Varying a nanobody against an Asp23/Gls24 family protein

The target is an envelope stress response protein of the Asp23/Gls24 family, from Chloroflexota.

Target sequence: MLGTSEGIQETIPGRIIVAPQVLRDIVHQTIAQIPGVARLAAARVGPWSLSGGVRLTIIEDRVRIDLALVVRPDVPFREVARQVQEEVARAIRDLTGLEVAAVNVLIADVEVEDRGPSPAPGSSGGA

Starting nanobody: QVQLVESGGGLVQPGGSLRLSCAASGRTFSSSYVALIAWFRQAPGQGLEAVATILVIYNKAYYADSVKGRFTISRDNSKNTLYLQMNSLRAEDTAVYYCAAFISGPNYRWYWGQGTLVTVSS

A model of the two together, with the target as the first chain:
Amino acid sequence: MLGTSEGIQETIPGRIIVAPQVLRDIVHQTIAQIPGVARLAAARVGPWSLSGGVRLTIIEDRVRIDLALVVRPDVPFREVARQVQEEVARAIRDLTGLEVAAVNVLIADVEVEDRGPSPAPGSSGGA
Amino acid sequence: QVQLVESGGGLVQPGGSLRLSCAASGRTFSSSYVALIAWFRQAPGQGLEAVATILVIYNKAYYADSVKGRFTISRDNSKNTLYLQMNSLRAEDTAVYYCAAFISGPNYRWYWGQGTLVTVSS
């Protein structure tokens, strides 16, 4: 007990402000690793401007993340959205310590392979 | 556990330059769950401001608008040292500068150096 000086040696004030660009890049890199996502979509959604497909709202140590995605057609949209929500929230918490209040996902488009096998006039009349 | 020691602070005239260094010990900037490595500053009567940050996993640097184009954060993992090159210094850059590291993991904790004073004054 004698000579203990707890608290005096740790005097840095408690508020930590993580730069928004750090958070934005964590989101971009996390999403790039998710197979069902084709890309982020630049979009205007109501009052929101999602430049680069990401909007961050930071209040104290909490963050809300709004995303607009173009998804691939070969994975169900619900599964892609859920995976994005889980992975983004985990990455932000693990890399910055911020609480994630919400990850909102807008499916802005589906990447469509609209090049069916109709290069020939008939769809199945080879003969 | 990470221990951080800053050096390189001092008195400099406006327009001058300084280089700050931060040596890490206890383990390296690259060998633990270190997620962010940063320089913060605190001017008298002000809160902490993140001046420059490296997001370690992606090796990307970020700057406060007030220092963009004038300050450069860098590191040398072989020397386990973080740097801040400060050019074109202004009176408003006067502050105590802190080296800091954010450790991801169960505790999600920032570790701080003791600070080094930079004074920009004629």
């Amino acid at each position: 007990m004698l000579g203990t000086s707890e608290g005096i040696q740790e005097t840095i004030p408690g508020r930590i402000i993580v730069a928004p660009q750090v958070l934005r890049d964590i989101v971009h890199q996390t999403i790039a690793q998710i197979p069902g996502v084709a890309r982020l979509a630049a979009a205007r959604v109501g009052p929101w401007s999602l430049s680069g497909g990401v909007r961050l709202t930071i209040i104290e140590d909490r963050v809300r993340i709004d995303l607009a995605l173009v998804v691939r057609p070969d994975v169900p949209f619900r599964e892609v959205a859920r995976q994005v929500q889980e992975e983004v929230a985990r990455a932000i918490r693990d890399l910055t310590g911020l609480e994630v209040a919400a990850v909102n996902v807008l499916i802005a488009d589906v990447e469509v392979e609209d090049r069916g096998p109709s290069p020939a006039p008939g769809s199945s009349g080879g003969a | 556990q990470v221990q951080l020691v800053e050096s390189g602070g001092g008195l400099v005239q406006p327009g001058g330059s300084l280089r700050l260094s931060c040596a890490a010990s206890g383990r390296t900037f690259s060998s633990s769950y270190v997620a962010l490595i940063a320089w913060f500053r605190q001017a008298p009567g002000q809160g902490l401001e993140a001046v420059a940050t490296i997001l370690v996993i992606y090796n990307k640097a970020y700057y406060a608008d007030s220092v963009k184009g004038r300050f450069t954060i860098s590191r040398d993992n072989s020397k386990n040292t973080l740097y801040l090159q400060m050019n074109s210094l202004r009176a408003e850059d006067t502050a105590v500068y802190y080296c800091a590291a954010f450790i991801s993991g169960p505790n999600y904790r920032w570790y701080w150096g003791q600070g080094t004073l930079v004074t920009v004054s004629s």

The site on the target is largely helical. One stretch presents the hydrophobic I16, I17, V18, V22 and I26 alongside the polar Q21, D25 and Q29, with I12 in a preceding loop. Another runs from the helical R93, D94, L95 and T96 into a loop at G97. Both chains are numbered sequentially, with no antibody numbering scheme.

All structures and binding effects described here are predicted by computation, not measured. Each mutant is built on the working design, the best so far, and compared with it.

1. The change F102->P, in CDR3, sharply decreases predicted affinity. The phenylalanine lies against target L95, T96 and G97, and with proline there is no reliable model of the complex. Proline removes the aromatic surface and constrains the backbone, and either could disrupt the fit. F102 stays.

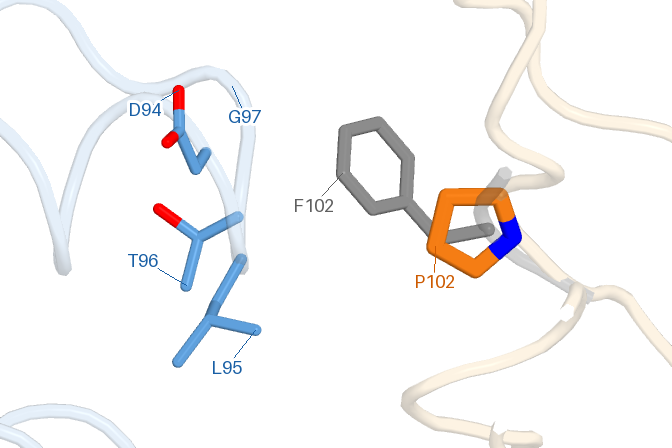
F102->P overlaid on the earlier pose near target L95, T96 and G97, with the old side chain gray, the new one orange and target residues blue. Each close-up shows one of several predicted models, with close polar atoms joined by dashes; some don't hold up in repeat predictions, and the text doesn't count them.

2. With L55->F in CDR2, predicted affinity decreases greatly. Leucine rests on target I26, whereas the mutant cannot be placed with confidence. Both side chains are hydrophobic, so the likely problem is fitting a larger, rigid ring against the helix. The leucine is kept.

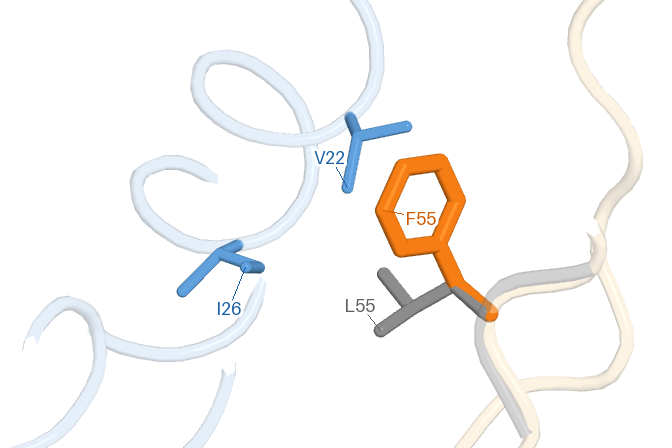
L55->F overlaid on the earlier pose beside target V22 and I26.

3. S104->R, in CDR3, brings a large increase in predicted affinity. Serine only grazes target D94, while arginine lies against it and forms a salt bridge. A long, positively charged side chain appears well suited to reaching this carboxylate. The mutant becomes the working design.

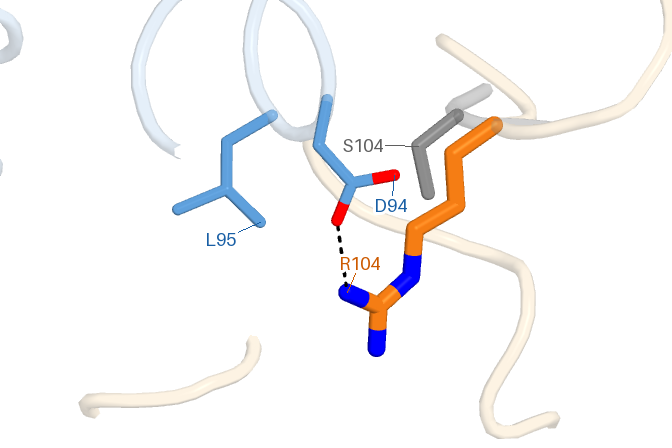
S104->R with target D94 and L95.

4. Together, A35->G in CDR1 and Y108->G in CDR3 increase predicted affinity. The alanine's contact with target L95 dwindles to a light touch, and the tyrosine's packing and hydrogen bond with target D94 disappear. These losses do not explain the gain. Glycine might let the loops settle better, but neither change is tested alone. Both are carried forward.

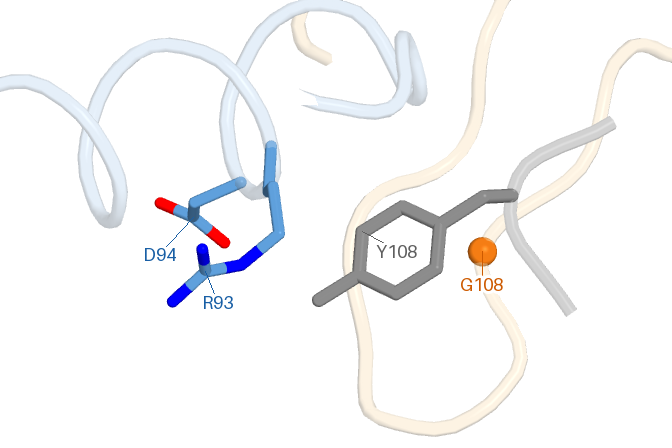
Y108->G near target R93 and D94.

5. F102->H leaves predicted affinity about the same. Histidine keeps the contacts with target L95, T96 and G97 and adds hydrogen bonds to the target backbone at D94 and G97. The backbone of binder G105 also gains a hydrogen bond to target D94, and binder W110 gains one to the backbone of target T96. The cost of burying polar groups may offset these bonds. The working design retains F102.

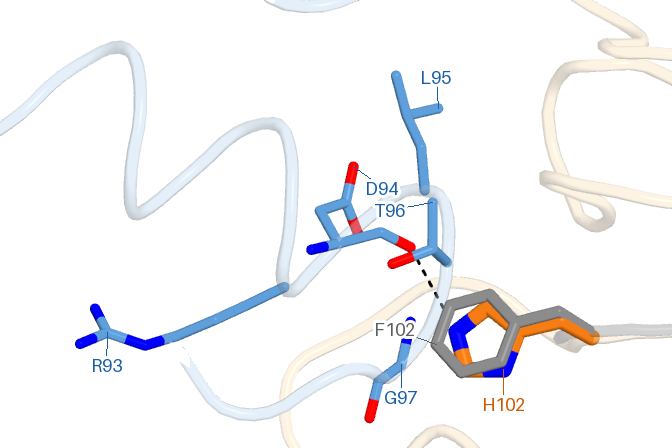
F102->H beside target R93 through G97, with the old binder overlaid on the new pose.

6. Combining L55->T with W110->A in CDR3 decreases predicted affinity steeply. Beforehand, L55 meets target I26 and W110 just brushes target T96; afterward, no dependable pose emerges. Threonine is shorter and more polar than leucine, and alanine lacks the whole indole ring, so lost hydrophobic bulk at either position could be responsible. Neither change is kept.

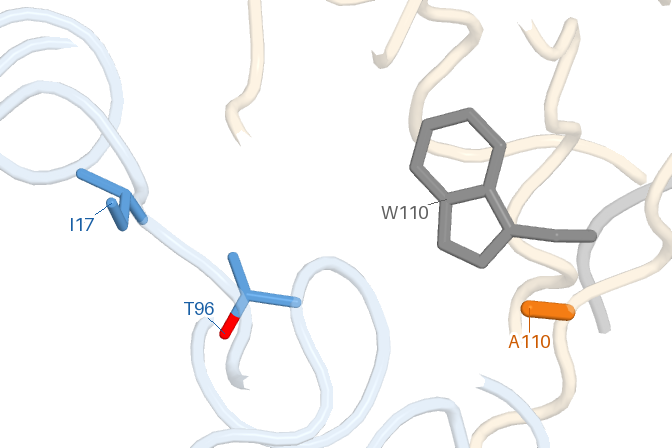
W110->A near target I17 and T96.

7. After Y62->F in CDR2 and G105->I in CDR3, predicted affinity is essentially unchanged. Phenylalanine still covers target Q21, V22 and D25, but lacks the hydroxyl that bonds to D25. Isoleucine makes no lasting contact where glycine grazed target D94. Elsewhere, binder T53 reaches target V22 and binder W110 bonds to the backbone of target T96, while binder R104 leaves target L95. Gains and losses may cancel, and the working design stands.

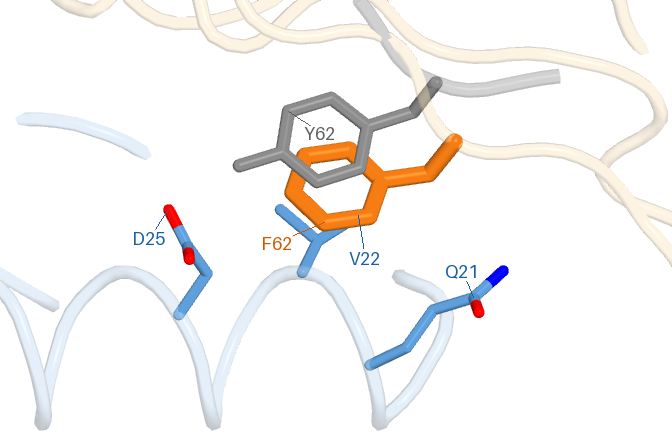
Y62->F with target Q21, V22 and D25.

8. The pair Y62->A and W110->I causes a large decrease in predicted affinity. Alanine reaches only target Q21, giving up V22 and D25, and isoleucine has no steady partner. The nanobody shifts, taking its I57 off target L95 and its F102 off target L95 and G97. The ring at 62 may help seat the whole interface, though the change at 110 could contribute. Both are dropped.

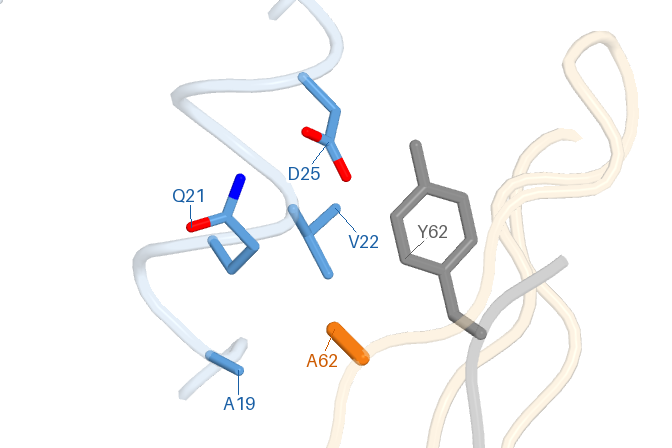
Y62->A beside target A19, Q21, V22 and D25.

9. With R104->W, predicted affinity decreases sharply. Arginine here lies against target D94 and L95 and forms a salt bridge with D94. Tryptophan still touches D94 but loses both the bridge and L95, suggesting that bulk cannot replace a flexible, charged side chain. R104 remains.

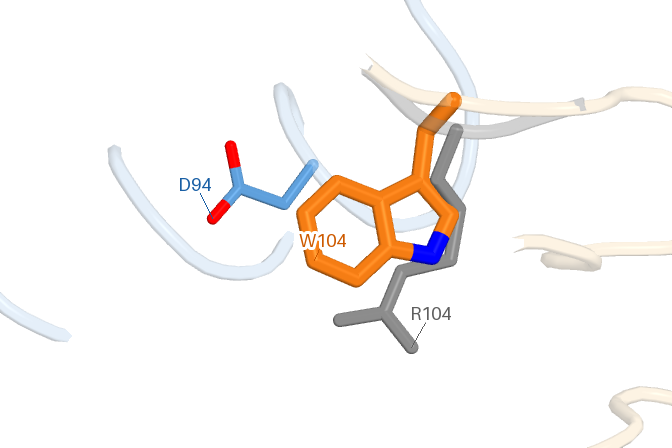
R104->W at target D94, with the old binder overlaid on the new pose.

10. A mutant carrying F102->N and W110->S shows decreased predicted affinity. Asparagine touches target T96 and hydrogen bonds to the backbone of target L95, but loses the ring's packing against L95 and G97. Serine meets target I16, as does binder F40. Binder L55 and G105 gain contacts with target L95 and D94, respectively, while binder K60 loses its packing against target D25. The new contacts apparently fail to make up for the missing aromatic rings, and the mutant is set aside.

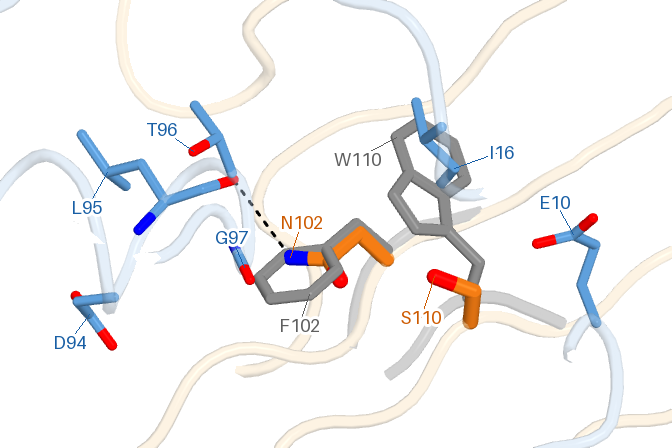
F102->N and W110->S near target I16 and D94 through G97, with the old binder overlaid on the new pose.

11. In CDR1, G35->V and L36->Y together decrease predicted affinity greatly. Glycine sits at the edge of target L95, and leucine nestles against target V18 and T96. The mutant yields no trustworthy pose. Both replacements are larger, so crowding is plausible, though it cannot be assigned to either one. G35 and L36 stay.

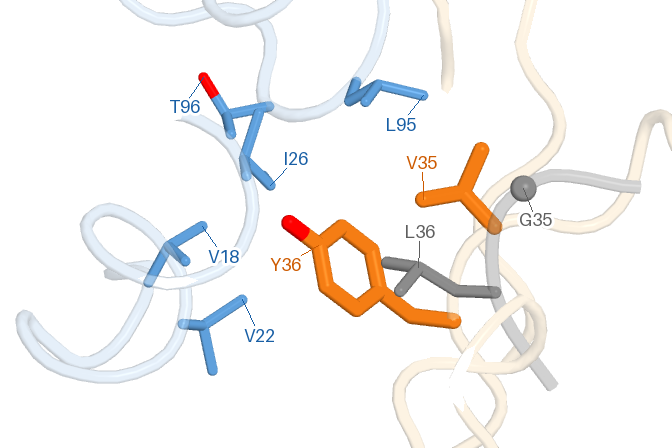
G35->V and L36->Y among target V18, V22, I26, L95 and T96.

12. When Y33->N in CDR1 accompanies Y62->F, predicted affinity increases. Neither residue at 33 makes steady contact with the target. The ring at 62 stays on target Q21, V22 and D25 without its hydrogen bond, while binder L36 and T53 gain target V22 and binder W112 gains target I17. Closer hydrophobic packing may account for the improvement. However, Y62->F also appears in the neutral mutant 7, so it cannot take the credit alone. Both changes enter the working design.

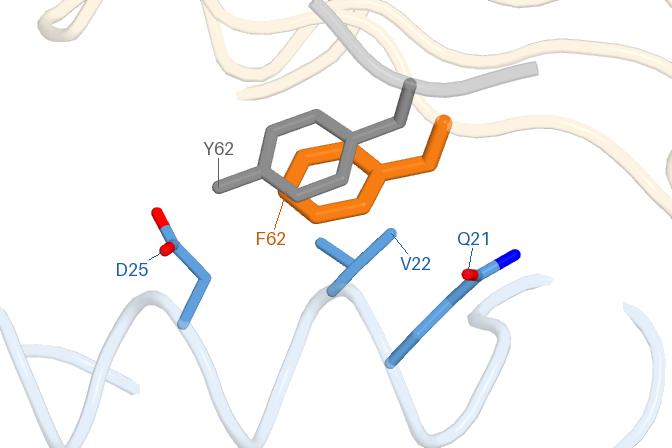
Y62->F against target Q21, V22 and D25.

13. A61->T in CDR2, paired with R104->A, decreases predicted affinity. Position 61 has no lasting target contact before or after. Alanine at 104 scarcely reaches target D94, giving up the salt bridge and the contact with target L95. The pose also moves, and binder L48 loses target I12. The missing arginine is the likelier cause, in line with mutants 3 and 9. Neither change is adopted.

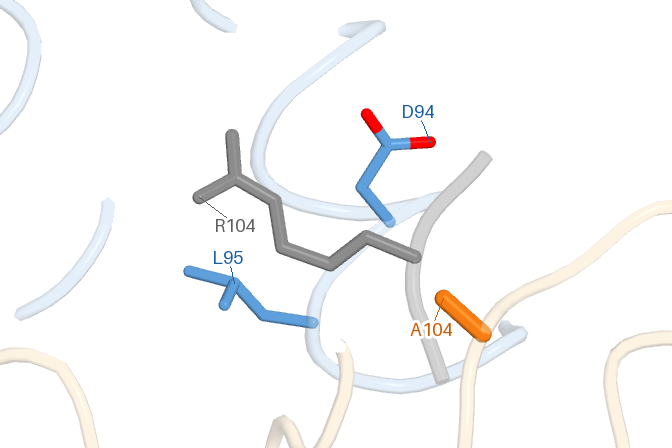
R104->A with target D94 and L95.

14. The CDR2 changes Y58->N and F62->I produce a steep decrease in predicted affinity. Y58 normally leans on target Q29, and F62 spans target Q21, V22 and D25. Without them, the nanobody's placement is uncertain. Flat rings probably cover this helix better than the smaller replacements, though the two effects are not separated. Both rings are retained.

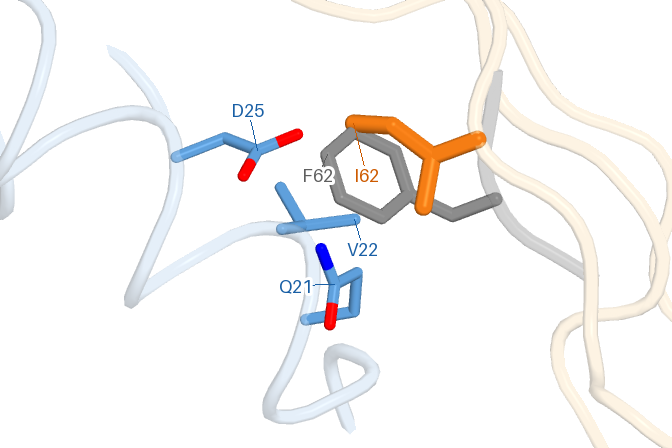
F62->I beside target Q21, V22 and D25.

15. With L55->F and R104->S combined, predicted affinity decreases greatly. In the working design, L55 contacts target D25 and I26, while R104 pairs with target D94 and touches L95. The mutant has no convincing pose. This agrees with mutants 2 and 3, which separately favor leucine and arginine over these alternatives, and the working design is unchanged.

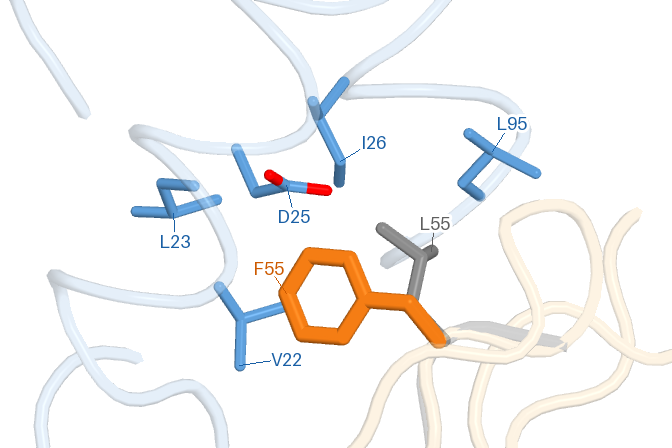
L55->F overlaid on the earlier pose near target V22, L23, D25, I26 and L95.

16. R104->H and W110->V lead to a large decrease in predicted affinity. They replace the arginine that bridges to target D94 and a tryptophan that now rests on target I17, and no reliable complex results. Histidine is shorter than arginine and mostly uncharged at neutral pH, while valine offers much less surface than tryptophan. Either could matter, and both are discarded.

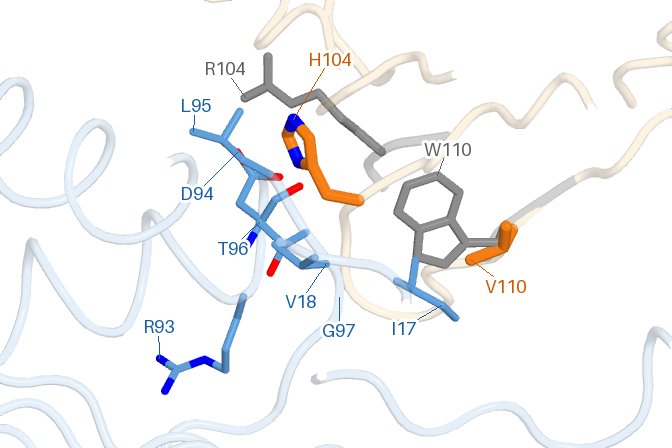
R104->H and W110->V overlaid on the earlier pose near target I17, V18 and R93 through G97.

17. F62->M alone sharply decreases predicted affinity. Methionine touches the same target residues, Q21, V22 and D25, although binder W112 loses target I17. The contacts hardly explain so large an effect. A flexible chain may support the interface less well than a rigid ring, even with the same neighbors. F62 is kept.

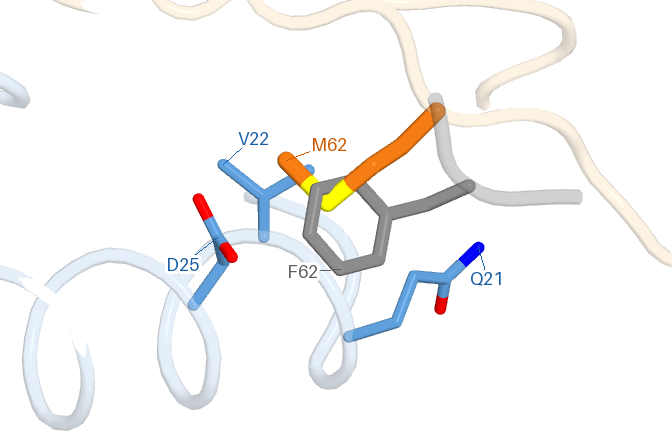
F62->M with target Q21, V22 and D25.

18. For Y58->L with F102->N, predicted affinity decreases steeply. The rings that meet target Q29 and target L95, T96 and G97 are both gone, and the mutant cannot be confidently positioned. F102->N also occurs in the unfavorable mutant 10, suggesting that a small amide suits this patch poorly, but it is never tested alone. The working design stands.

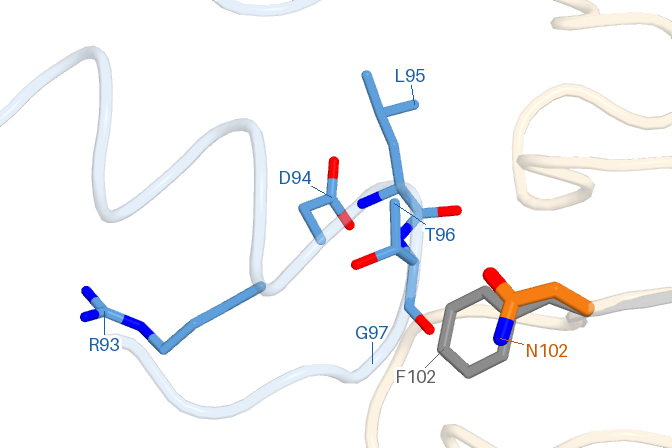
F102->N overlaid on the earlier pose beside target R93 through G97.

The best design is mutant 12, which carries Y33->N, A35->G, Y62->F, S104->R and Y108->G. Its interface is modelled with confidence, and its predicted affinity is far above that of the starting nanobody.

Final sequence: QVQLVESGGGLVQPGGSLRLSCAASGRTFSSSNVGLIAWFRQAPGQGLEAVATILVIYNKAFYADSVKGRFTISRDNSKNTLYLQMNSLRAEDTAVYYCAAFIRGPNGRWYWGQGTLVTVSS

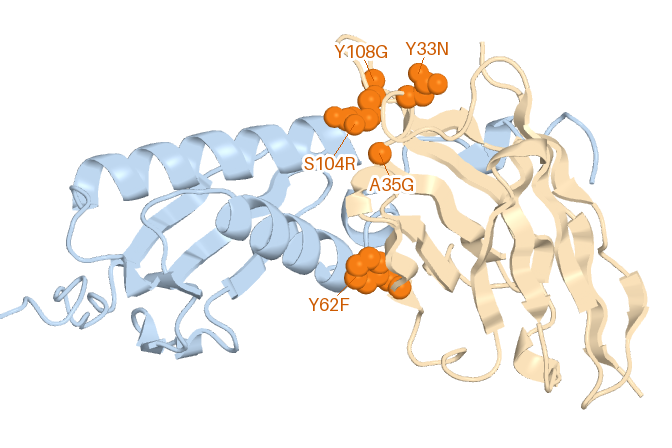
The whole final complex, with the target pale blue, the binder pale orange and side chains that differ from the start as orange spheres.

Against this target, the predictions favor arginine at binder position 104, where it can pair with target D94. They favor an aromatic ring at 62, phenylalanine or tyrosine, across target Q21, V22 and D25, and another at 102, phenylalanine or histidine, over target L95, T96 and G97. Leucine suits binder position 55 against target I26, and position 36 against target V18, V22 and T96. Around these, binder K60 forms a salt bridge with target D25, binder Y58 covers target Q29, and binder F40, W110 and W112 gather on target I17, although none is tested individually. Glycines at binder positions 35 and 108 are favored as a pair.

The predictions disfavor proline at 102, phenylalanine at 55, a nonaromatic residue at 62, enlarging 35 and 36 together, and giving up the charge at 104. Extra hydrogen bonds do not by themselves raise predicted affinity; side chains of fitting shape and a well-placed positive charge appear to count for more.